Shaping a nanobody against a Cardinium DUF721 domain-containing protein

The site on this target, a DUF721 domain-containing protein from Cardinium, posed a mixed chemical problem. Its helices presented hydrophobic side chains among polar ones, and an adjoining stretch running from helix into loop carried acidic groups. A binder had to cover the greasy surface while compensating any polar groups that it stripped of water. All structures and binding outcomes described here were computed, and none was measured.

Target sequence: MNDLQHAKSLKELVDRFLETSPFQKQLTAAMVRTAWHKTMPKVVCNRTEKLYVHHNKIFLKITSAPLRHELKLNRDKILTALHAEMADTLLQDVVFL

Starting nanobody: QVQLQESGGGLVQPGGSLRLSCAASGFTDGPYFRSWVRQAPGEGREWVSTINLKKGNKYYADSVKGRFTIARDNVKNTLYLLMDSLKSDDTAVYYCARGEMGLFKQTYWGQGTQVTVSS

In silico complex, binder last:
């Protein structure tokens, strides 16, 4: 077998993966932020101080303790709504800070 | 099978406008994500904008939000990037890309089109 062709193909795959990783992070953040603002009532959006994605989880800082408590009770519904809006099941969990 | 060809770049003054096009040939059913990325000299590639053709959702990098618009002509199978209020920081080679939902598992890149913004 031609080892040079195999080595070139593997290098190309590694190079392509490295090029797409930053794109994936930027796009995922934009998709999740947009989905949050589309699926949540304005009162929730106005109380969302921090939102980021890490290890396929969305992390949220909600500045109202009663609101944060209510959202925690509805974690599964929220995740389902986000999946539907994004047309994607990348997110595995919703975490409240 | 899928081939992407960007066009519409050029030299423009700050504040000017351009419309970039990306023609796709070959089979075009899914993936549904179409993107623009750019690369300035000596820099890594930067994500610019993405459209989800199935849902119609549009996404923009903060650096271009409010100035750039992504659009698709389904009849011509052409992806557009409408660029307004151009700045020197927008100088780059622009590429269109196609891939699976936000994951870029099968990302196709064209040859690129140069945009130069200078006085």
């Amino acid at each position: 077998m031609n080892d040079l062709q195999h080595a070139k193909s593997l290098k190309e795959l590694v190079d392509r993966f490295l090029e797409t990783s930053p794109f994936q992070k930027q796009l995922t953040a934009a998709m999740v932020r947009t989905a949050w603002h589309k699926t949540m009532p304005k009162v929730v959006c106005n109380r969302t101080e921090k939102l980021y994605v890490h290890h396929n989880k969305i992390f949220l800082k909600i500045t109202s303790a009663p609101l944060r408590h209510e959202l925690k009770l509805n974690r599964d519904k929220i995740l389902t709504a986000l999946h539907a809006e994004m047309a994607d099941t990348l997110l595995q969990d919703v975490v409240f800070l | 099978q899928v081939q992407l060809q960007e066009s519409g770049g050029g030299l423009v003054q700050p504040g000017g406008s351009l419309r970039l096009s990306c023609a796709a040939s070959g089979f075009t059913d899914g993936p549904y994500f179409r993107s623009w990325v750019r690369q300035a000299p000596g820099e890594g590639r930067e994500w610019v904008s993405t459209i989800n053709l199935k849902k119609g959702n549009k996404y923009y990098a903060d650096s271009v939000k409010g100035r750039f618009t992504i659009a698709r002509d389904n009849v011509k199978n052409t992806l557009y990037l409408l660029m307004d209020s151009l700045k020197s920081d927008d100088t780059a080679v622009y590429y269109c890309a196609r891939g699976e939902m936000g994951l870029f598992k099968q990302t196709y890149w064209g040859q690129g089109t140069q945009v130069t913004v200078s006085s």

Residues are numbered sequentially along each chain, not by an antibody scheme. At the start, the binder's framework residues Val37, Arg45, Trp47 and Trp109 gathered around target Phe23. Among its variable loops (CDRs), CDR1 touched target Met31, CDR2 lay along the same helix and reached target Ala87, and CDR3 met target Arg16, Thr20, Gln24 and Met31. Each variant was made from, and compared with, the best design so far, called the template.

1. Lys105Arg, in CDR3, left the nanobody about as likely to bind, by the model. The lysine had no lasting partner, and the arginine sat near the like charge of target Arg16. Binder Met101 gained contact with target Thr28, but Arg45 lost its salt bridge to target Glu19 and Phe104 left target Thr20. The starting design remained the template.

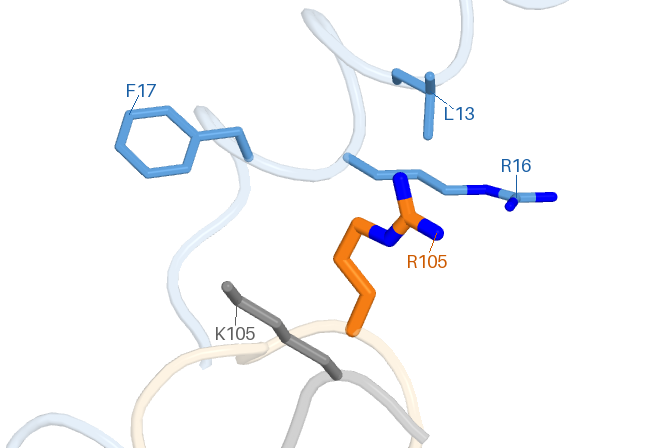
Lys105Arg near target Leu13, Arg16 and Phe17 (blue), with the old side chain (gray) overlaid on the pose of the new (orange). These views use one predicted model apiece and draw its polar contacts as dashes; the text follows the consensus of the predictions, so the two can differ.

2. Tyr59Ile, in CDR2, made predicted binding less likely. The tyrosine had lain across target Leu27, Ala30, Met31 and Thr34. The variant could not be placed reliably, so its contacts were unknown, but a shorter, branched side chain probably could not cover the helix as the ring had.

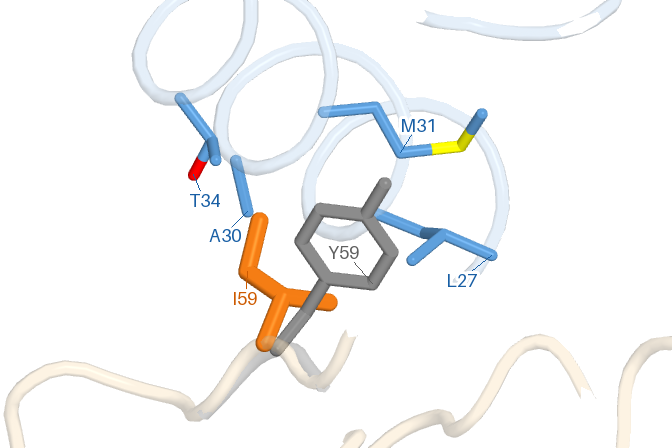
Tyr59Ile overlaid on the template's pose, with target Leu27, Ala30, Met31 and Thr34.

3. Phe33Leu in CDR1, Lys55Asn in CDR2 and Gly99Ile in CDR3 made binding far more likely, by the model, and all entered the template. Leu33 kept the contact with target Met31. Asn55 traded lysine's packing on target Ala87 for a hydrogen bond to the backbone of target Glu85, and Ile99 reached target Phe23 where glycine had offered nothing. Binder Asn52 also gained a hydrogen bond to the backbone of target Met86, Asn57 bonded to target Glu85, and Lys54 met target Ala87, although Met101 and Phe104 lost packing. Added burial and a better anchored CDR2 plausibly both helped, but no change was tested alone.

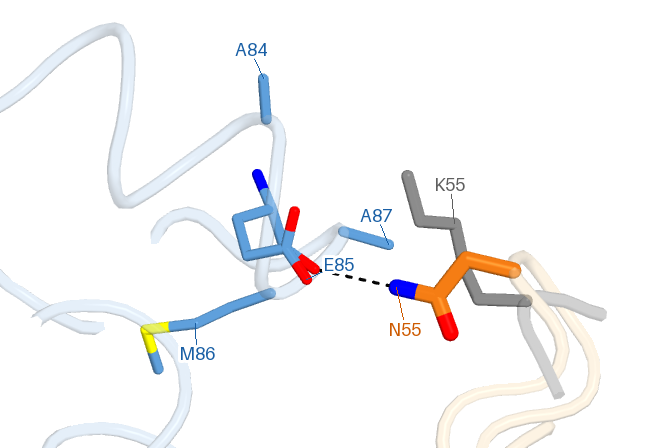
Lys55Asn beside target Ala84, Glu85, Met86 and Ala87.

4. With Tyr32Phe in CDR1 and Asn57Thr and Tyr59Lys in CDR2, the model rated binding far less likely. Tyr32 had made no regular contact, whereas Asn57 had hydrogen-bonded to target Lys38 and Glu85, and Tyr59 had covered the helix. No dependable complex emerged, leaving the CDR2 changes as likely but unproven causes.

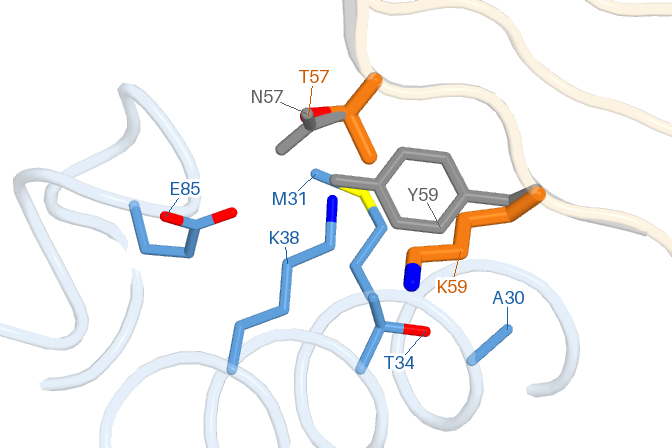
Tyr59Lys and Asn57Thr overlaid on the template's pose, with target Met31, Thr34, Lys38 and Glu85.

5. Asn52Tyr and Tyr59His in CDR2, with Gly102Tyr in CDR3, gave a variant predicted to be much less likely to bind. Its placement was uncertain. Bulky rings may have fitted poorly where Asn52 had bonded to the target backbone and Gly102 had grazed target Leu90, while histidine offered the helix a smaller, more polar ring.

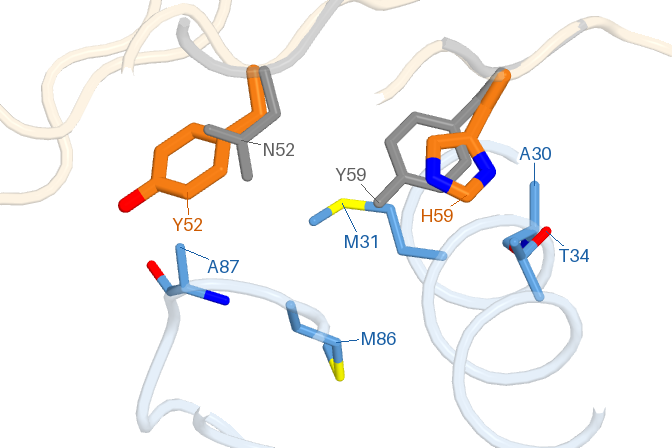
Tyr59His and Asn52Tyr overlaid on the template's pose, with target Met31, Thr34, Met86 and Ala87.

6. Tyr32Asn, Tyr59Phe and Phe104Tyr, one in each CDR, sharply lowered the modelled likelihood of binding. Phe59 held target Met31 and Thr34 but not Ala30, and binder Lys54 left target Ala87. Previously idle positions found partners, Asn32 hydrogen-bonding to target Asp88 and Tyr104 resting against target Leu13. New contacts thus did not guarantee a better design, and the loss could not be pinned on the missing hydroxyl of Tyr59 alone.

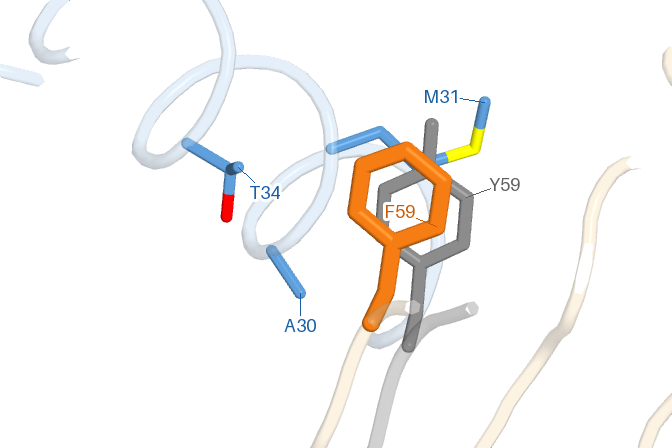
Tyr59Phe with target Ala30, Met31 and Thr34.

7. Asn52Phe and Asn55Lys in CDR2, with Thr107Leu in CDR3, left binding far less likely in the model. The asparagines had bonded to the target backbone at Met86 and Glu85, while Thr107 had only brushed target Thr20 and Gln24. No trustworthy arrangement was found, but phenylalanine's side chain cannot make such a bond, so weaker CDR2 anchoring was a reasonable suspicion.

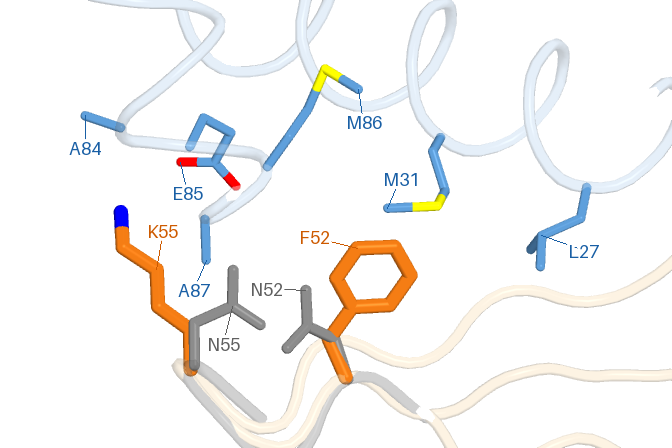
Asn52Phe and Asn55Lys overlaid on the template's pose, with target Met31, Glu85, Met86 and Ala87.

8. Thr50Asn, Asn57Ser and Tyr59Glu, all in CDR2, made the nanobody much less likely to bind, by the model. Thr50 had rested on target Leu27, Tyr59 on the same helix, and Asn57 had reached target Lys38 and Glu85. The variant's position was unresolved; more polar groups probably suited the hydrophobic surface poorly, and serine may have been too short.

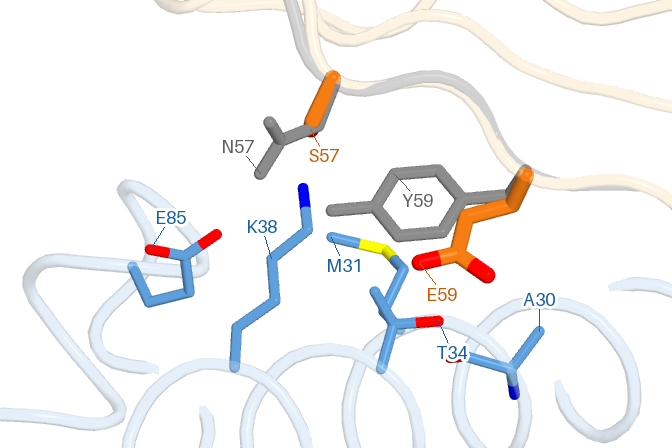
Tyr59Glu and Asn57Ser overlaid on the template's pose, with target Met31, Thr34, Lys38 and Glu85.

9. Asn52Ser, in CDR2, made predicted binding far less likely. Serine hydrogen-bonded to target Asp88 in place of asparagine's bond to the backbone of target Met86. Because this change came alone, it suggested that the particular bond mattered: asparagine's length and amide geometry apparently did a job that simply being polar could not.

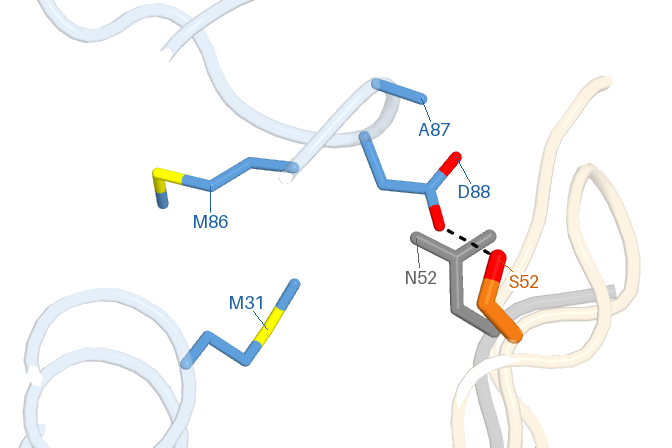
Asn52Ser with target Met31, Met86, Ala87 and Asp88.

10. Tyr59Arg in CDR2, with Gly102Leu and Phe104Ser in CDR3, greatly reduced the computed chance of binding. Of the replaced residues, only Tyr59 had made substantial contact, against target Ala30, Met31 and Thr34. Losing its ring was the simplest explanation, though without a reliable structure the CDR3 changes could not be cleared.

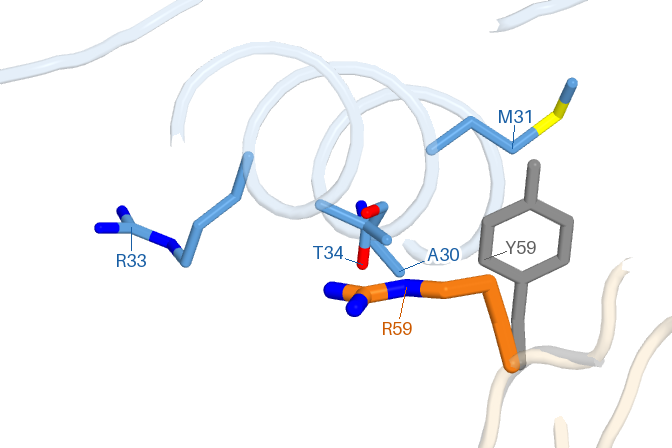
Tyr59Arg overlaid on the template's pose, with target Ala30, Met31, Arg33 and Thr34.

11. Met101Leu, Lys105Arg and Thr107Glu, all in CDR3, raised the computed chance of binding and were carried into the template. Leu101 lay against target Gln24 and Leu90, where methionine had touched target Thr28. Glu107 turned a glancing contact into a hydrogen bond with target Gln24, perhaps through its longer reach, while Arg105 found no stable partner. Binder Tyr32 gained a bond to target Asp88 and Asn55 met target Ala87, though Asn57 released target Lys38. Credit belonged to the set as a whole.

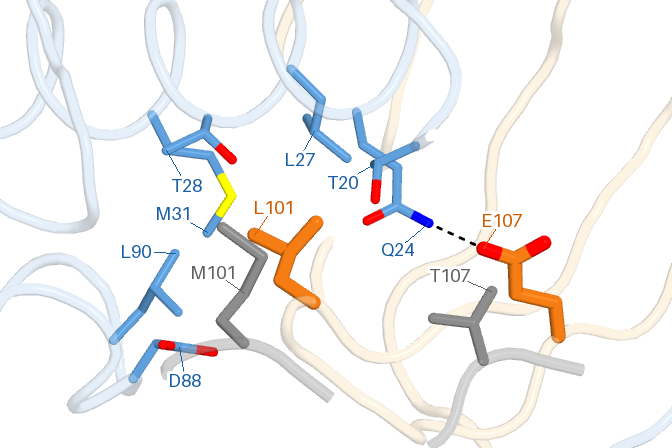
Met101Leu and Thr107Glu with target Thr20, Gln24, Thr28 and Leu90.

12. After Tyr59Val, in CDR2, the nanobody was far less likely to bind, by the model. Valine touched target Ala30 and Met31 but missed Thr34, which tyrosine had reached. Binder Asn57 regained its bond to target Lys38 without rescuing the design. As with isoleucine, hydrophobicity seemed insufficient without the ring's breadth and reach.

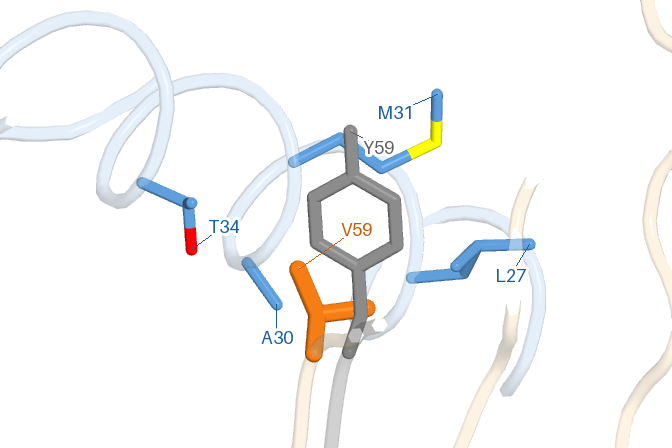
Tyr59Val with target Leu27, Ala30, Met31 and Thr34.

13. Leu33Arg, in CDR1, lowered the predicted likelihood of binding. Arginine kept leucine's contact with target Met31 and added a salt bridge to target Asp88, and binder Tyr59 regained target Ala30. However, Asn55 left target Ala87 and Glu107 lost its bond to target Gln24. Those losses, or the cost of placing a charge against methionine, may have outweighed the bridge.

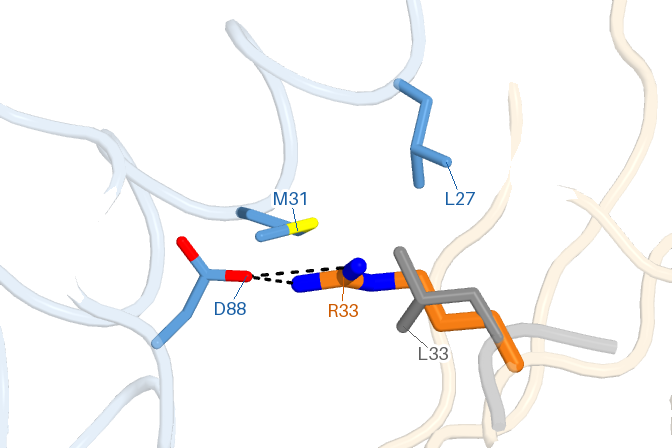
Leu33Arg with target Leu27, Met31 and Asp88.

14. Thr50Val in CDR2, with Leu103Phe and Phe104Ile in CDR3, made binding less likely in the model. Position 50 still rested on target Leu27, 103 still skimmed target Phe17, and 104 remained unengaged. Binder Trp47 lost its backbone hydrogen bond to target Gln26, but contacts at the changed positions did not explain the decline.

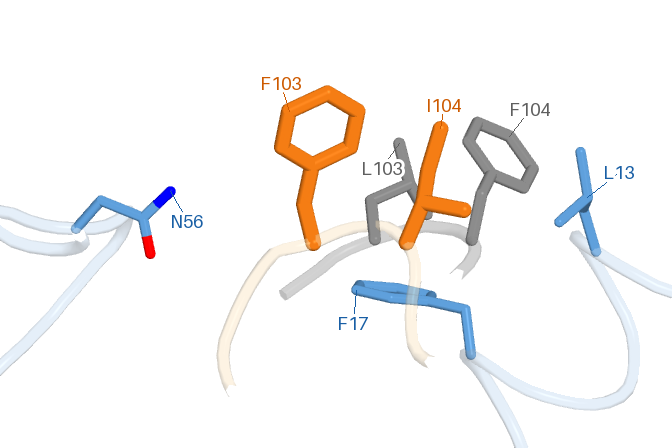
Phe104Ile and Leu103Phe, with the template overlaid on the variant's pose, near target Leu13, Phe17 and Asn56.

15. Tyr32Asn, Asn57Asp and Leu103Pro, one in each CDR, produced a variant that the model found far less likely to bind. Asp57 formed a salt bridge with target Lys38 but brought negative charge beside target Glu85, asparagine's former hydrogen-bond partner. Position 32 lost target Asp88, Asn52 lost the backbone of target Met86, and Asn55 left target Ala87. Repulsion and a loosened CDR2 plausibly outweighed new packing, including that of Pro103 on target Leu18 and Leu90.

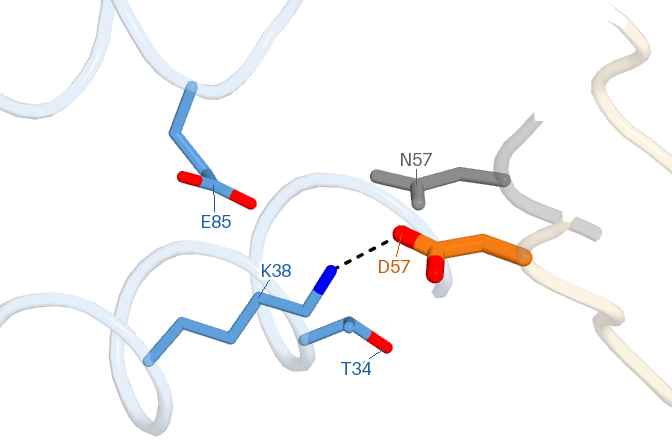
Asn57Asp with target Thr34, Lys38 and Glu85.

16. With Asn55Arg in CDR2 and Phe104Glu and Glu107Gln in CDR3, predicted binding became much less likely. Arg55 bonded to the target backbone at Ala84 instead of Glu85, Gln107 exchanged the bond to target Gln24 for contact with target Thr20, and position 104 stayed free. The binder shifted, and although Leu101 gained target Leu27, Tyr32, Asn52 and Lys54 lost their hold on target residues Met86 to Asp88. The longer arginine may have displaced CDR2, but its effect was not isolated.

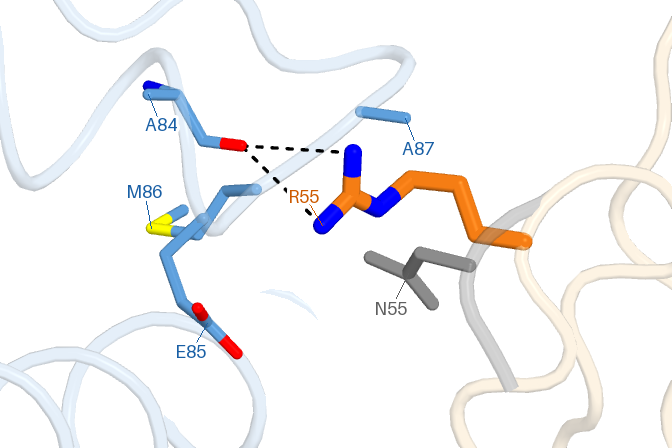
Asn55Arg beside target Ala84, Glu85, Met86 and Ala87.

17. Asn52Arg in CDR2, with Leu101Pro and Phe104Leu in CDR3, steeply cut the modelled chance of binding. Arg52 swapped the backbone bond at target Met86 for a salt bridge to target Asp88. Pro101 gave up target Gln24 and Leu90, and Leu104 only grazed target Leu13. The binder moved, gaining contacts through Leu103 and Arg105 but losing others at Tyr32, Lys54 and Asn55. As with Ser52, reaching target Asp88 appeared a poor substitute for the backbone bond.

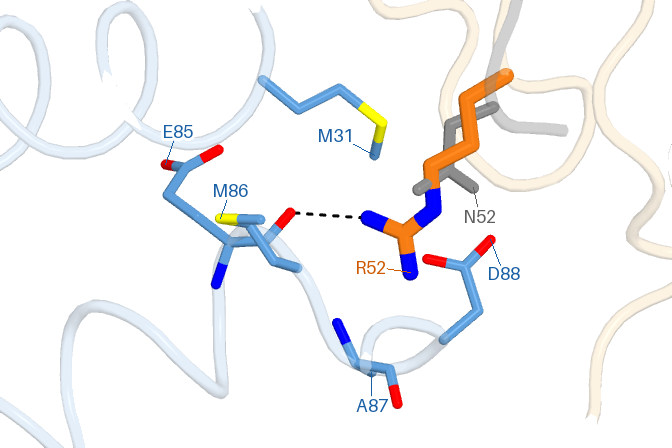
Asn52Arg with target Met31, Glu85, Met86, Ala87 and Asp88.

18. Arg34Trp, in CDR1, made the nanobody more likely to bind, by the model, and joined the template. Neither side chain made sustained contact with the target, yet the binder settled differently. Its Ser35 met target Phe23, and Arg105 gained a hydrogen bond to target Gln24 and a salt bridge to target Asp88, which Tyr32 released. The benefit was presumably indirect, perhaps through altered packing within the nanobody.

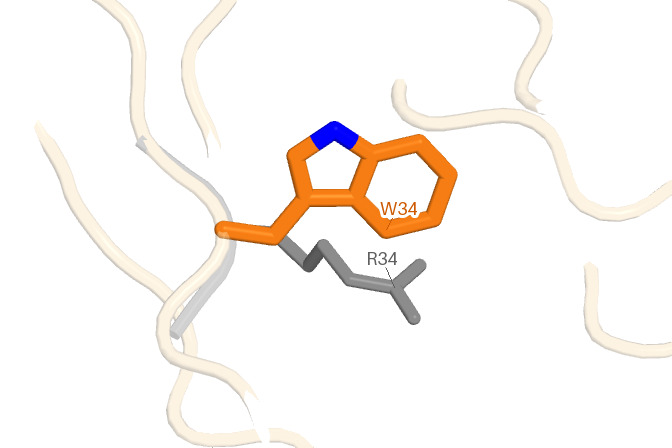
Arg34Trp, with no target residue near enough to be drawn.

The best design overall carried Phe33Leu, Arg34Trp, Lys55Asn, Gly99Ile, Met101Leu, Lys105Arg and Thr107Glu. By the model, it was far more likely to bind than the starting nanobody, and its interface was predicted with confidence.

Final nanobody: QVQLQESGGGLVQPGGSLRLSCAASGFTDGPYLWSWVRQAPGEGREWVSTINLKNGNKYYADSVKGRFTIARDNVKNTLYLLMDSLKSDDTAVYYCARIELGLFRQEYWGQGTQVTVSS

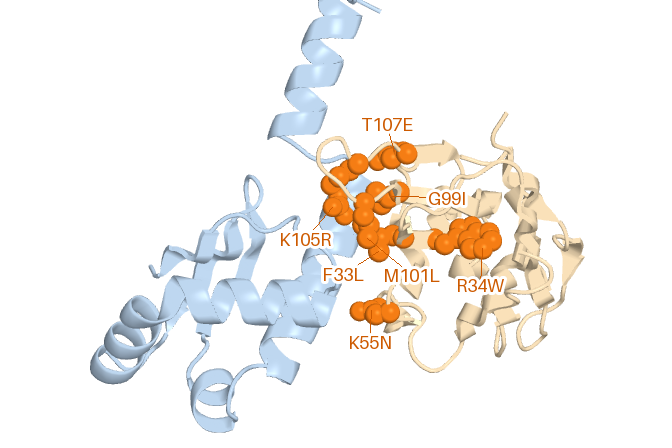
The whole final complex, with the target pale blue, the binder pale orange and side chains that differ from the start as orange spheres.

The predictions favored a binder that covered the target's hydrophobic helical surface. Binder Ser35, Val37, Trp47, Ala97, Ile99 and Trp109 formed a largely nonpolar enclosure for target Phe23, while Thr50 covered target Leu27 and Leu33 met target Met31. Tyrosine was preferred at binder position 59, over target Met31 and Thr34. Every variant replacing it fared worse, although only isoleucine and valine were tested alone.

At the polar edge, the predictions favored short, neutral amides: asparagines at binder positions 52, 55 and 57, bonding to target Glu85 and Met86, largely through the target's backbone. Longer charged side chains were accommodated in CDR3, where Glu107 reached target Ser21 and Gln24, and Arg105 paired with target Asp88 once Trp34 was present. The predictions argued against small branched residues at position 59 and, less directly, against bulky replacements for the asparagines or an acid beside target Glu85. They also disfavored gaining a contact with target Asp88 at the expense of the hydrogen bonds and packing that held CDR2 in place.